Researcher: The target is a DUF411 domain-containing protein from Oceanobacter: MIKRAAFLLIATLAGGQAALAQETLTQKTQAPNTQAQTQEQSDLVVYKDPNCGCCTDWVKHVEQSGLNLDVRMSANMGEVKQFYGISPQLRSCHTAVSAAGYVFEGHVPAKLVQQFLANPPAGGHGLTVPAMPVGSPGMEVGDKFMPYQVLQLNNDGSVEVYASIDKQADQY

The starting minibinder is: DYIRELYAEFMFALEYRDFDKLIEAMYDFVENSDDPYAKKLAKLLKKAEKEAKKNGGKWDEFSKDLGDAIDFFSEFFMEYFESQ

Folding the sequences together gives this model.
């Protein structure tokens, strides 16, 4: 079923900027000396709008899985997503980035974040769950659940299905 | 949360192509929300109603005016959840 929001228009600012953006971020986060080492051991940096409630709920979900998160507030999530080269039709409300530069966009189940990080597919850039599927982690509405797919983003700009989440219980 | 429940209603109506429930969810927002988006959505829904009247009071999934209202409301949810 086609979700009509934001699917149609944007094909600008392609993957070259994503590569430059990741290099720039890596250089900006040059590790300080030993005195800052414990604060620099985050598994993910998570960019979110200060007021995003579903983003905060997703952060809790991922932290409960045992990952350490560095949550950074941004008033301009569009710039963050553009910087990481996330096409508009693949966007959600928050953007997480691993130390190795893998991108996790939106309400990706924590177990799949961990699976991807443990064994990154060849040519893989990250995972996305576009928009906010009803019942995804951080978007729970009672027992209501809409099956959704977790999509793999590849370095060559291609997208493929990484996993299908058919039942709410399977994502925890 | 009212917006989460409304979003669920909207998204399920879209998935099952239940246009009566789609319209019901959009009017629920128009009538019960103080959000600035509600005023613009009301105008889009009024246009879609005029188009439906020309079609014997039946909603058409290929209707431009209905599609515009659906797209606008979808955009509201994306912006809302990103910033709220």
């Amino acid at each position: 079923m086609i979700k009509r929001a934001a699917f149609l228009l944007i094909a600008t600012l392609a993957g070259g900027q994503a590569a430059l953006a990741q290099e720039t971020l890596t250089q900006k986060t040059q590790a300080p000396n030993t005195q800052a080492q414990t604060q620099e051991q985050s598994d993910l940096v998570v960019y979110k709008d200060p007021n995003c409630g579903c983003c905060t709920d997703w952060v809790k979900h991922v932290e409960q899985s045992g990952l350490n998160l560095d949550v950074r507030m941004s008033a301009n999530m569009g710039e963050v997503k553009q910087f990481y080269g996330i096409s508009p039709q693949l966007r959600s409300c928050h953007t997480a980035v691993s130390a190795a530069g893998y991108v996790f966009e939106g309400h990706v189940p924590a177990k799949l974040v961990q699976q991807f990080l443990a064994n990154p597919p060849a040519g893989g850039h990250g995972l996305t769950v576009p928009a906010m599927p009803v019942g995804s982690p951080g978007m729970e509405v009672g027992d209501k659940f809409m099956p959704y797919q977790v999509l793999q983003l590849n370095n060559d700009g291609s997208v493929e299905v990484y996993a299908s989440i058919d039942k709410q219980a399977d994502q925890y | 949360d009212y917006i989460r429940e409304l979003y669920a209603e909207f998204m399920f109506a879209l998935e099952y192509r239940d246009f009566d429930k789609l319209i019901e969810a959009m009017y629920d927002f128009v009538e019960n929300s103080d959000d600035p988006y509600a005023k613009k959505l009301a105008k889009l829904l009024k246009k879609a109603e005029k188009e439906a009247k020309k079609n014997g009071g039946k909603w058409d999934e290929f209707s431009k005016d209905l599609g515009d209202a659906i797209d606008f409301f979808s955009e509201f949810f994306m912006e809302y959840f990103e910033s709220q």

Modeller: All structures and effects on binding here are computed, not measured, and reflect how a structure prediction model rates the interface.

Researcher: Binder S74, in helix 4, only grazes target A5. What does the mutation S74Q do?

Modeller: The variant outperforms the starting design in silico and becomes the parent, the design that further mutations build on. Q74 has no consistent partner on the target, so the contacts don't explain the gain.

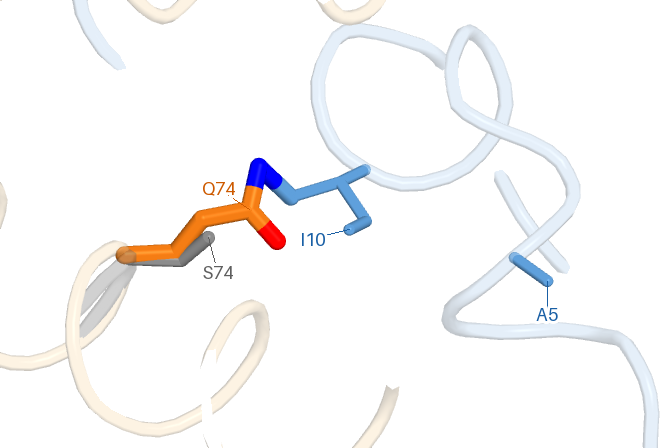
S74Q is shown with target A5 and I10, with the old side chain gray, the new one orange and target residues blue. Here and below, any dashes link polar atoms that lie close in one sampled model; the text counts only contacts that most of the models share.

Researcher: F77, in the same helix, makes slight contact with target M132. How does F77K fare?

Modeller: It underperforms the parent by a wide margin in silico, and the binder can't be placed reliably on the target. With so little direct contact to lose, the cost may come from putting a charge where an aromatic ring supports the binder's own packing.

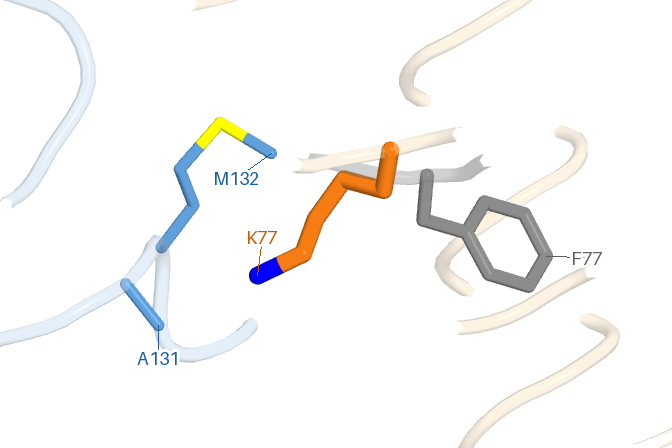
F77K is shown with target A131 and M132.

Researcher: In binder helix 1, E15 rests against target M146. What about E15H?

Modeller: In silico, this variant underperforms badly. No trustworthy pose emerges, so there are no new contacts to read. Histidine replaces a flexible, negatively charged side chain with a mostly neutral ring, and either charge or shape could matter.

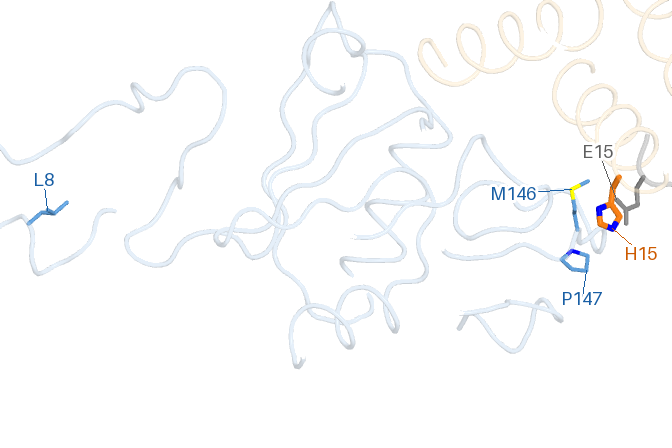
E15H appears with target L8, M146 and P147.

Researcher: Binder D71, in helix 4, brushes the target's R4. What happens with D71E?

Modeller: It falls far below the parent in silico, with no dependable placement. Glutamate keeps the charge and adds just one methylene. The extra length may be unwelcome, but such a faint original contact doesn't account for so large a drop.

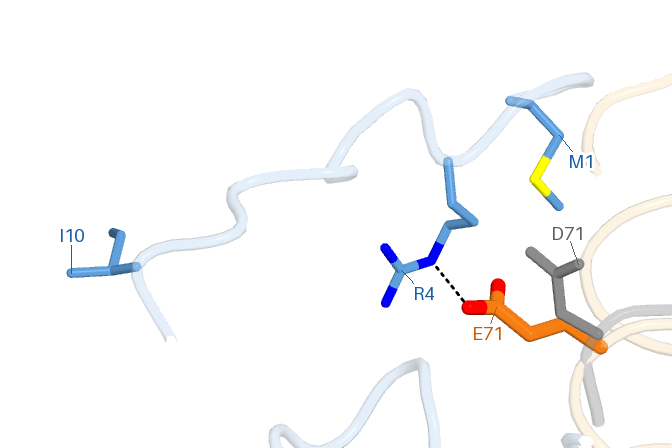
D71E is drawn with target M1, R4 and I10.

Researcher: S83, at the end of binder helix 4, lightly touches target D49, N51 and C52. How does S83F compare?

Modeller: It strongly underperforms in silico. F83 lies against target R91, S92, A131 and M132, but other contacts disappear. Binder R4 loses its hydrogen bond to the backbone of target E140, binder M78 leaves target A131, and binder E82 leaves target C93. The ring seems to gain its place by shifting the binder, at the expense of the existing interface.

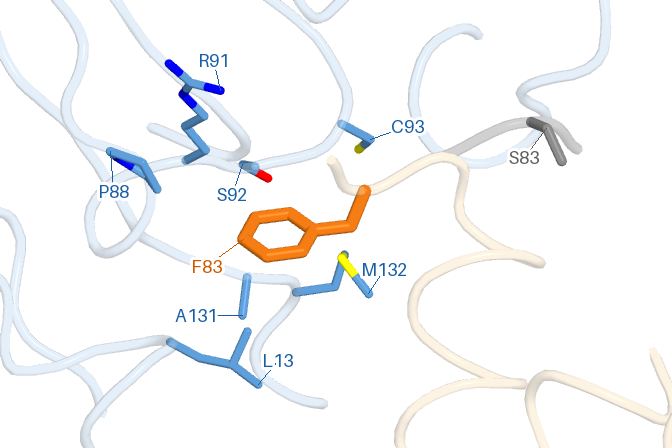
S83F is shown with target R91, S92, C93, A131 and M132, with the old binder laid onto the new pose.

Researcher: E61 sits in a binder loop and has no lasting contact with the target. What does E61D do?

Modeller: The variant underperforms the parent in silico. D61 has no lasting contact either, so the interface offers no explanation. A shorter side chain might alter the loop's preferred shape.

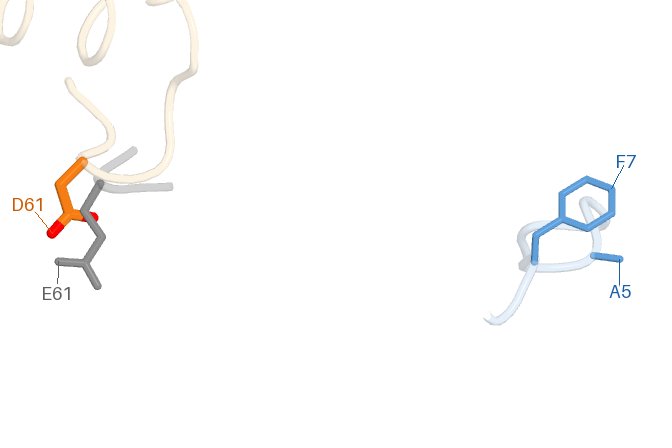
E61D appears with target A5 and F7.

Researcher: Binder A8, in helix 1, sits against target V134. And A8I?

Modeller: It underperforms heavily in silico, leaving the binder's position uncertain. Alanine probably lets the helix approach V134 closely, while the larger, branched isoleucine has no room. A hydrophobic contact doesn't always benefit from more bulk.

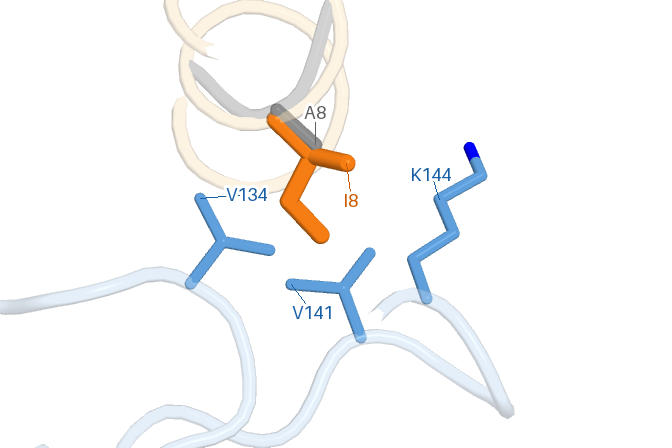
A8I is shown with target V134, V141 and K144, with the variant laid onto the parent's pose.

Researcher: F81, in binder helix 4, packs against target M132 and M139. What comes of F81M?

Modeller: A large loss in silico, and no reliable pose. Methionine is still hydrophobic, but it is flexible and lacks the flat aromatic face that probably suits these two target methionines.

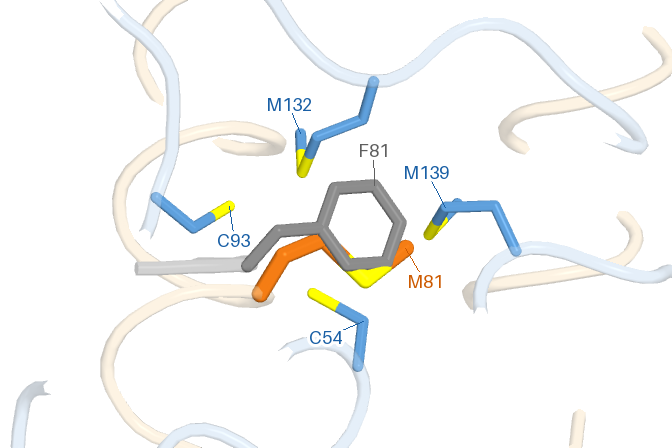
F81M is drawn with target C54, C93, M132 and M139.

Researcher: And F81L, replacing that same ring against target M132 and M139?

Modeller: Leucine also greatly underperforms in silico, without a clear placement. Since neither nonaromatic hydrophobic residue can stand in, the size and shape of the ring seem to count as well as its greasiness.

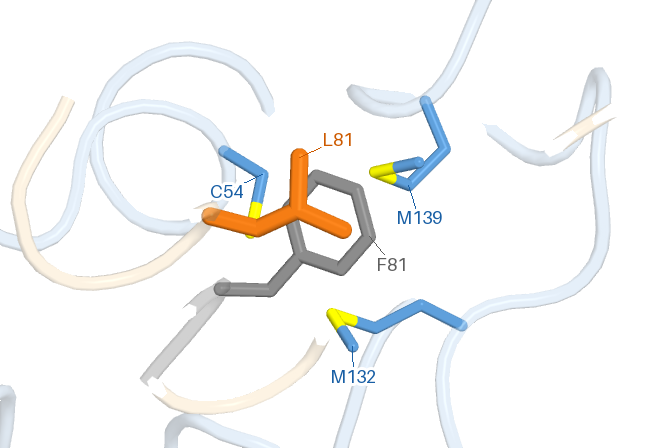
F81L is drawn with target C54, M132 and M139.

Researcher: Back at binder E15, which leans on target M146, how does E15I do?

Modeller: In silico it trails the parent by a long way, and its contacts can't be trusted. A hydrophobic residue might seem a natural neighbor for methionine, but isoleucine removes the charge and branches close to the backbone. As with histidine, losing glutamate's charge or flexibility may be the problem.

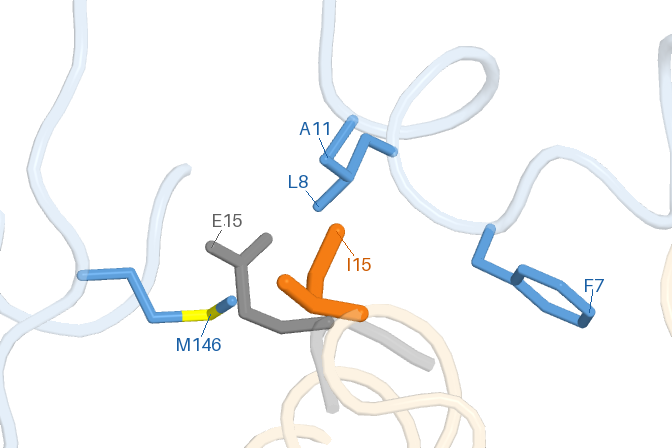
E15I is shown with target F7, L8, A11 and M146, with the variant laid onto the parent's pose.

Researcher: Binder M78, in helix 4, contacts target A131 and M132. What is the effect of M78F?

Modeller: This variant outperforms the parent in silico, so M78F is carried forward alongside S74Q. F78 keeps both contacts and also reaches target R91 and S92, probably because its broad ring can span the two loops. These are the residues that phenylalanine reaches in S83F, which suggests the patch accepts a ring but the position presenting it matters.

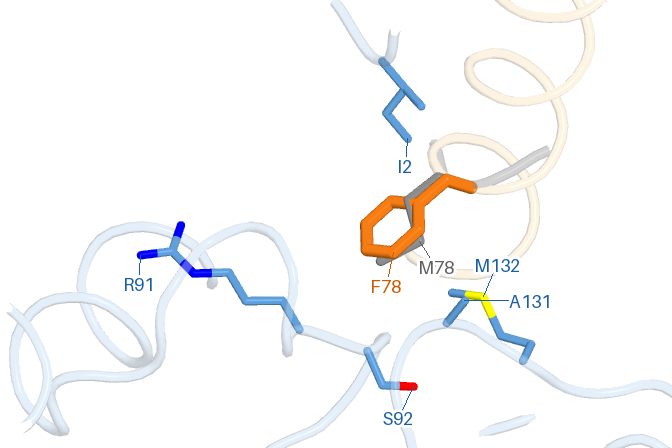
M78F appears with target R91, S92, A131 and M132.

Researcher: In this parent, binder E15 still lies against target M146. What about E15F?

Modeller: It underperforms severely in silico, with no convincing bound arrangement. Histidine, isoleucine and phenylalanine differ in shape, yet all remove a flexible acid. That points to a need for something glutamate supplies, although the M146 contact alone doesn't reveal what.

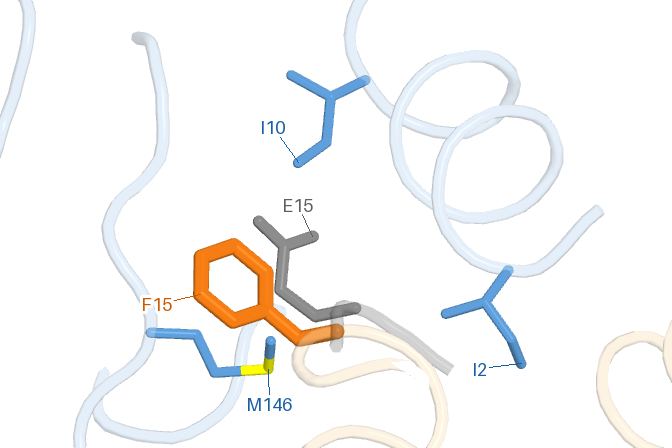
E15F appears with target I2, I10 and M146.

Researcher: The binder's C-terminal Q84 forms a backbone-to-backbone hydrogen bond with target G53. How does Q84H turn out?

Modeller: It outperforms the parent in silico and is kept, joining S74Q and M78F. H84 makes the same bond to G53. That bond doesn't involve the side chain, so the contacts leave the improvement unexplained.

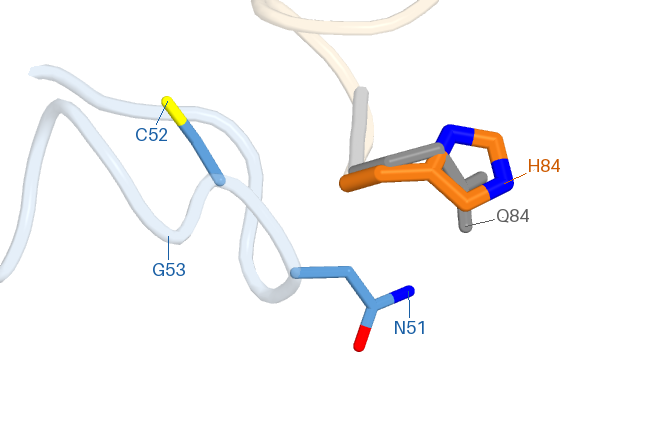
Q84H is shown with target N51, C52 and G53.

Researcher: M11, in binder helix 1, nestles against target V134 and M146. What does M11Q change?

Modeller: The variant roughly matches the parent in silico, so M11 stays. Q11 touches the same two residues. Glutamine is unbranched and about as long as methionine, so reach may matter more here than a fully nonpolar side chain.

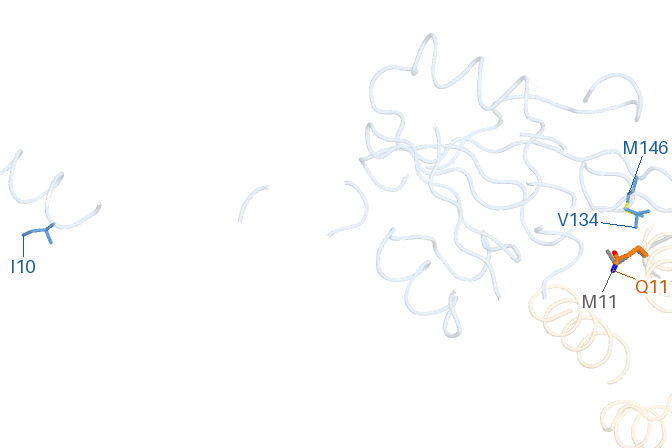
M11Q is drawn with target I10, V134 and M146.

Researcher: Binder D71 has no stable target contact in the current parent. What happens with D71N?

Modeller: It comes out about level in silico and isn't adopted. N71 finds no stable partner either. The charge appears dispensable, and asparagine keeps aspartate's length where glutamate extends it. Still, D71E and D71N have different parents, so a length preference is tentative.

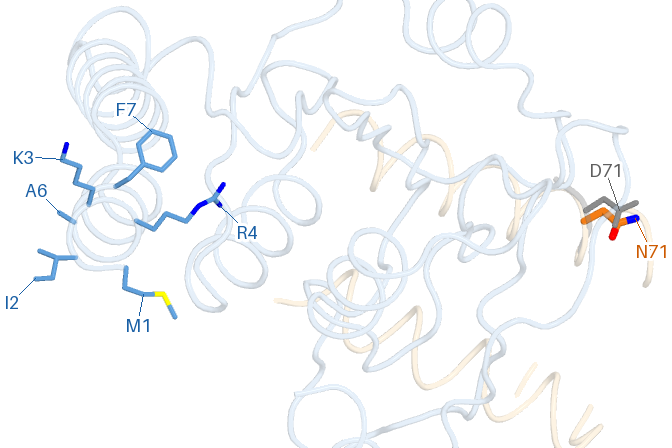
D71N is shown with target M1, I2, K3, R4, A6 and F7.

Researcher: K64, in binder helix 4, makes no persistent contact with the target. How does K64L compare?

Modeller: There is essentially no change in silico, and the parent stands. L64 doesn't engage the target either, so the added hydrophobic surface probably has nothing to contribute to the interface.

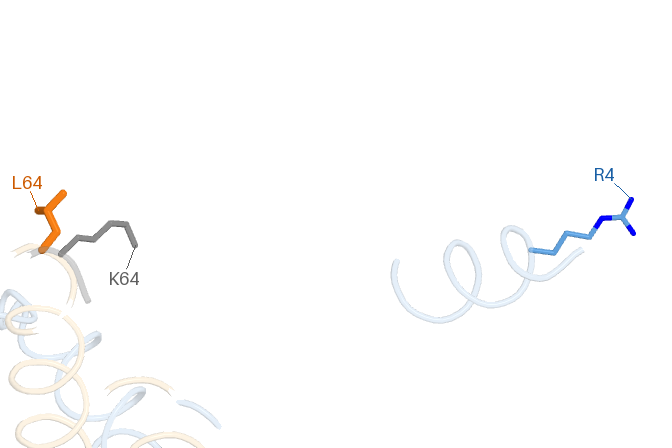
K64L appears with target R4.

Researcher: And K64D, at that same uninvolved lysine?

Modeller: It too performs on a par with the parent in silico, so K64 remains. D64 gains no regular contact. Positive, hydrophobic and negative side chains fare alike, suggesting that this position has little influence on predicted binding.

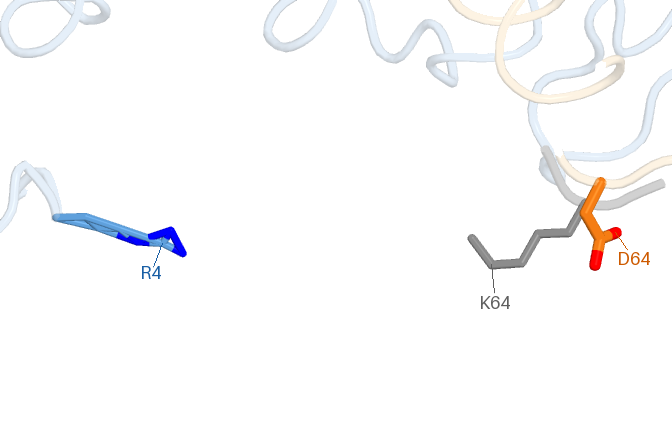
K64D appears with target R4.

Researcher: Which design is best overall?

Modeller: The one carrying S74Q, M78F and Q84H, which far outperforms the starting design in silico and has a confidently predicted interface: DYIRELYAEFMFALEYRDFDKLIEAMYDFVENSDDPYAKKLAKLLKKAEKEAKKNGGKWDEFSKDLGDAIDFFQEFFFEYFESH

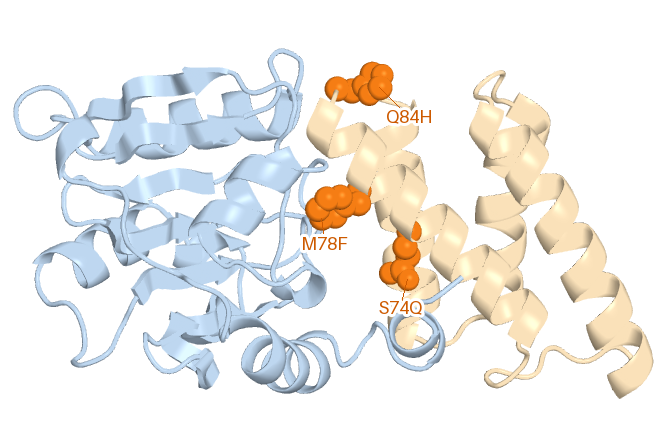
The final complex shows the target in pale blue and the binder in pale orange, with the side chains changed by S74Q, M78F and Q84H as orange spheres.

Researcher: What does this target want from a binder?

Modeller: The predictions favor two helices covering the target's methionine-rich loop, with polar contacts alongside. On helix 1, binder R4 forms a salt bridge with target D57 and hydrogen bonds to the backbone of G138 and E140, while binder E5 pairs with target K144. Binder Y7 hydrogen bonds to the backbone of target M132 and covers V134 and M139, and binder F12 lies across target K144, F145 and M146. No variant tests those four binder positions. The mutations point to a small residue at binder position 8, a long unbranched one at 11 and glutamate at 15.

On helix 4, they favor aromatic rings: F78 against target R91, S92, A131 and M132, and F81 against target M132 and M139. Binder E82 adds contact with target M77 and C93, and just beyond the helix, H84 holds the backbone bond to target G53. Histidine there and glutamine at 74 are preferred for reasons the contacts don't show.

In the binder, the predictions argue against added bulk at 8, replacing E15, lysine at 77, losing the ring at 81, and a ring at 83 that displaces other contacts. They also disfavor D71E and E61D, so even a conservative mutation with little or no target contact can carry a predicted cost.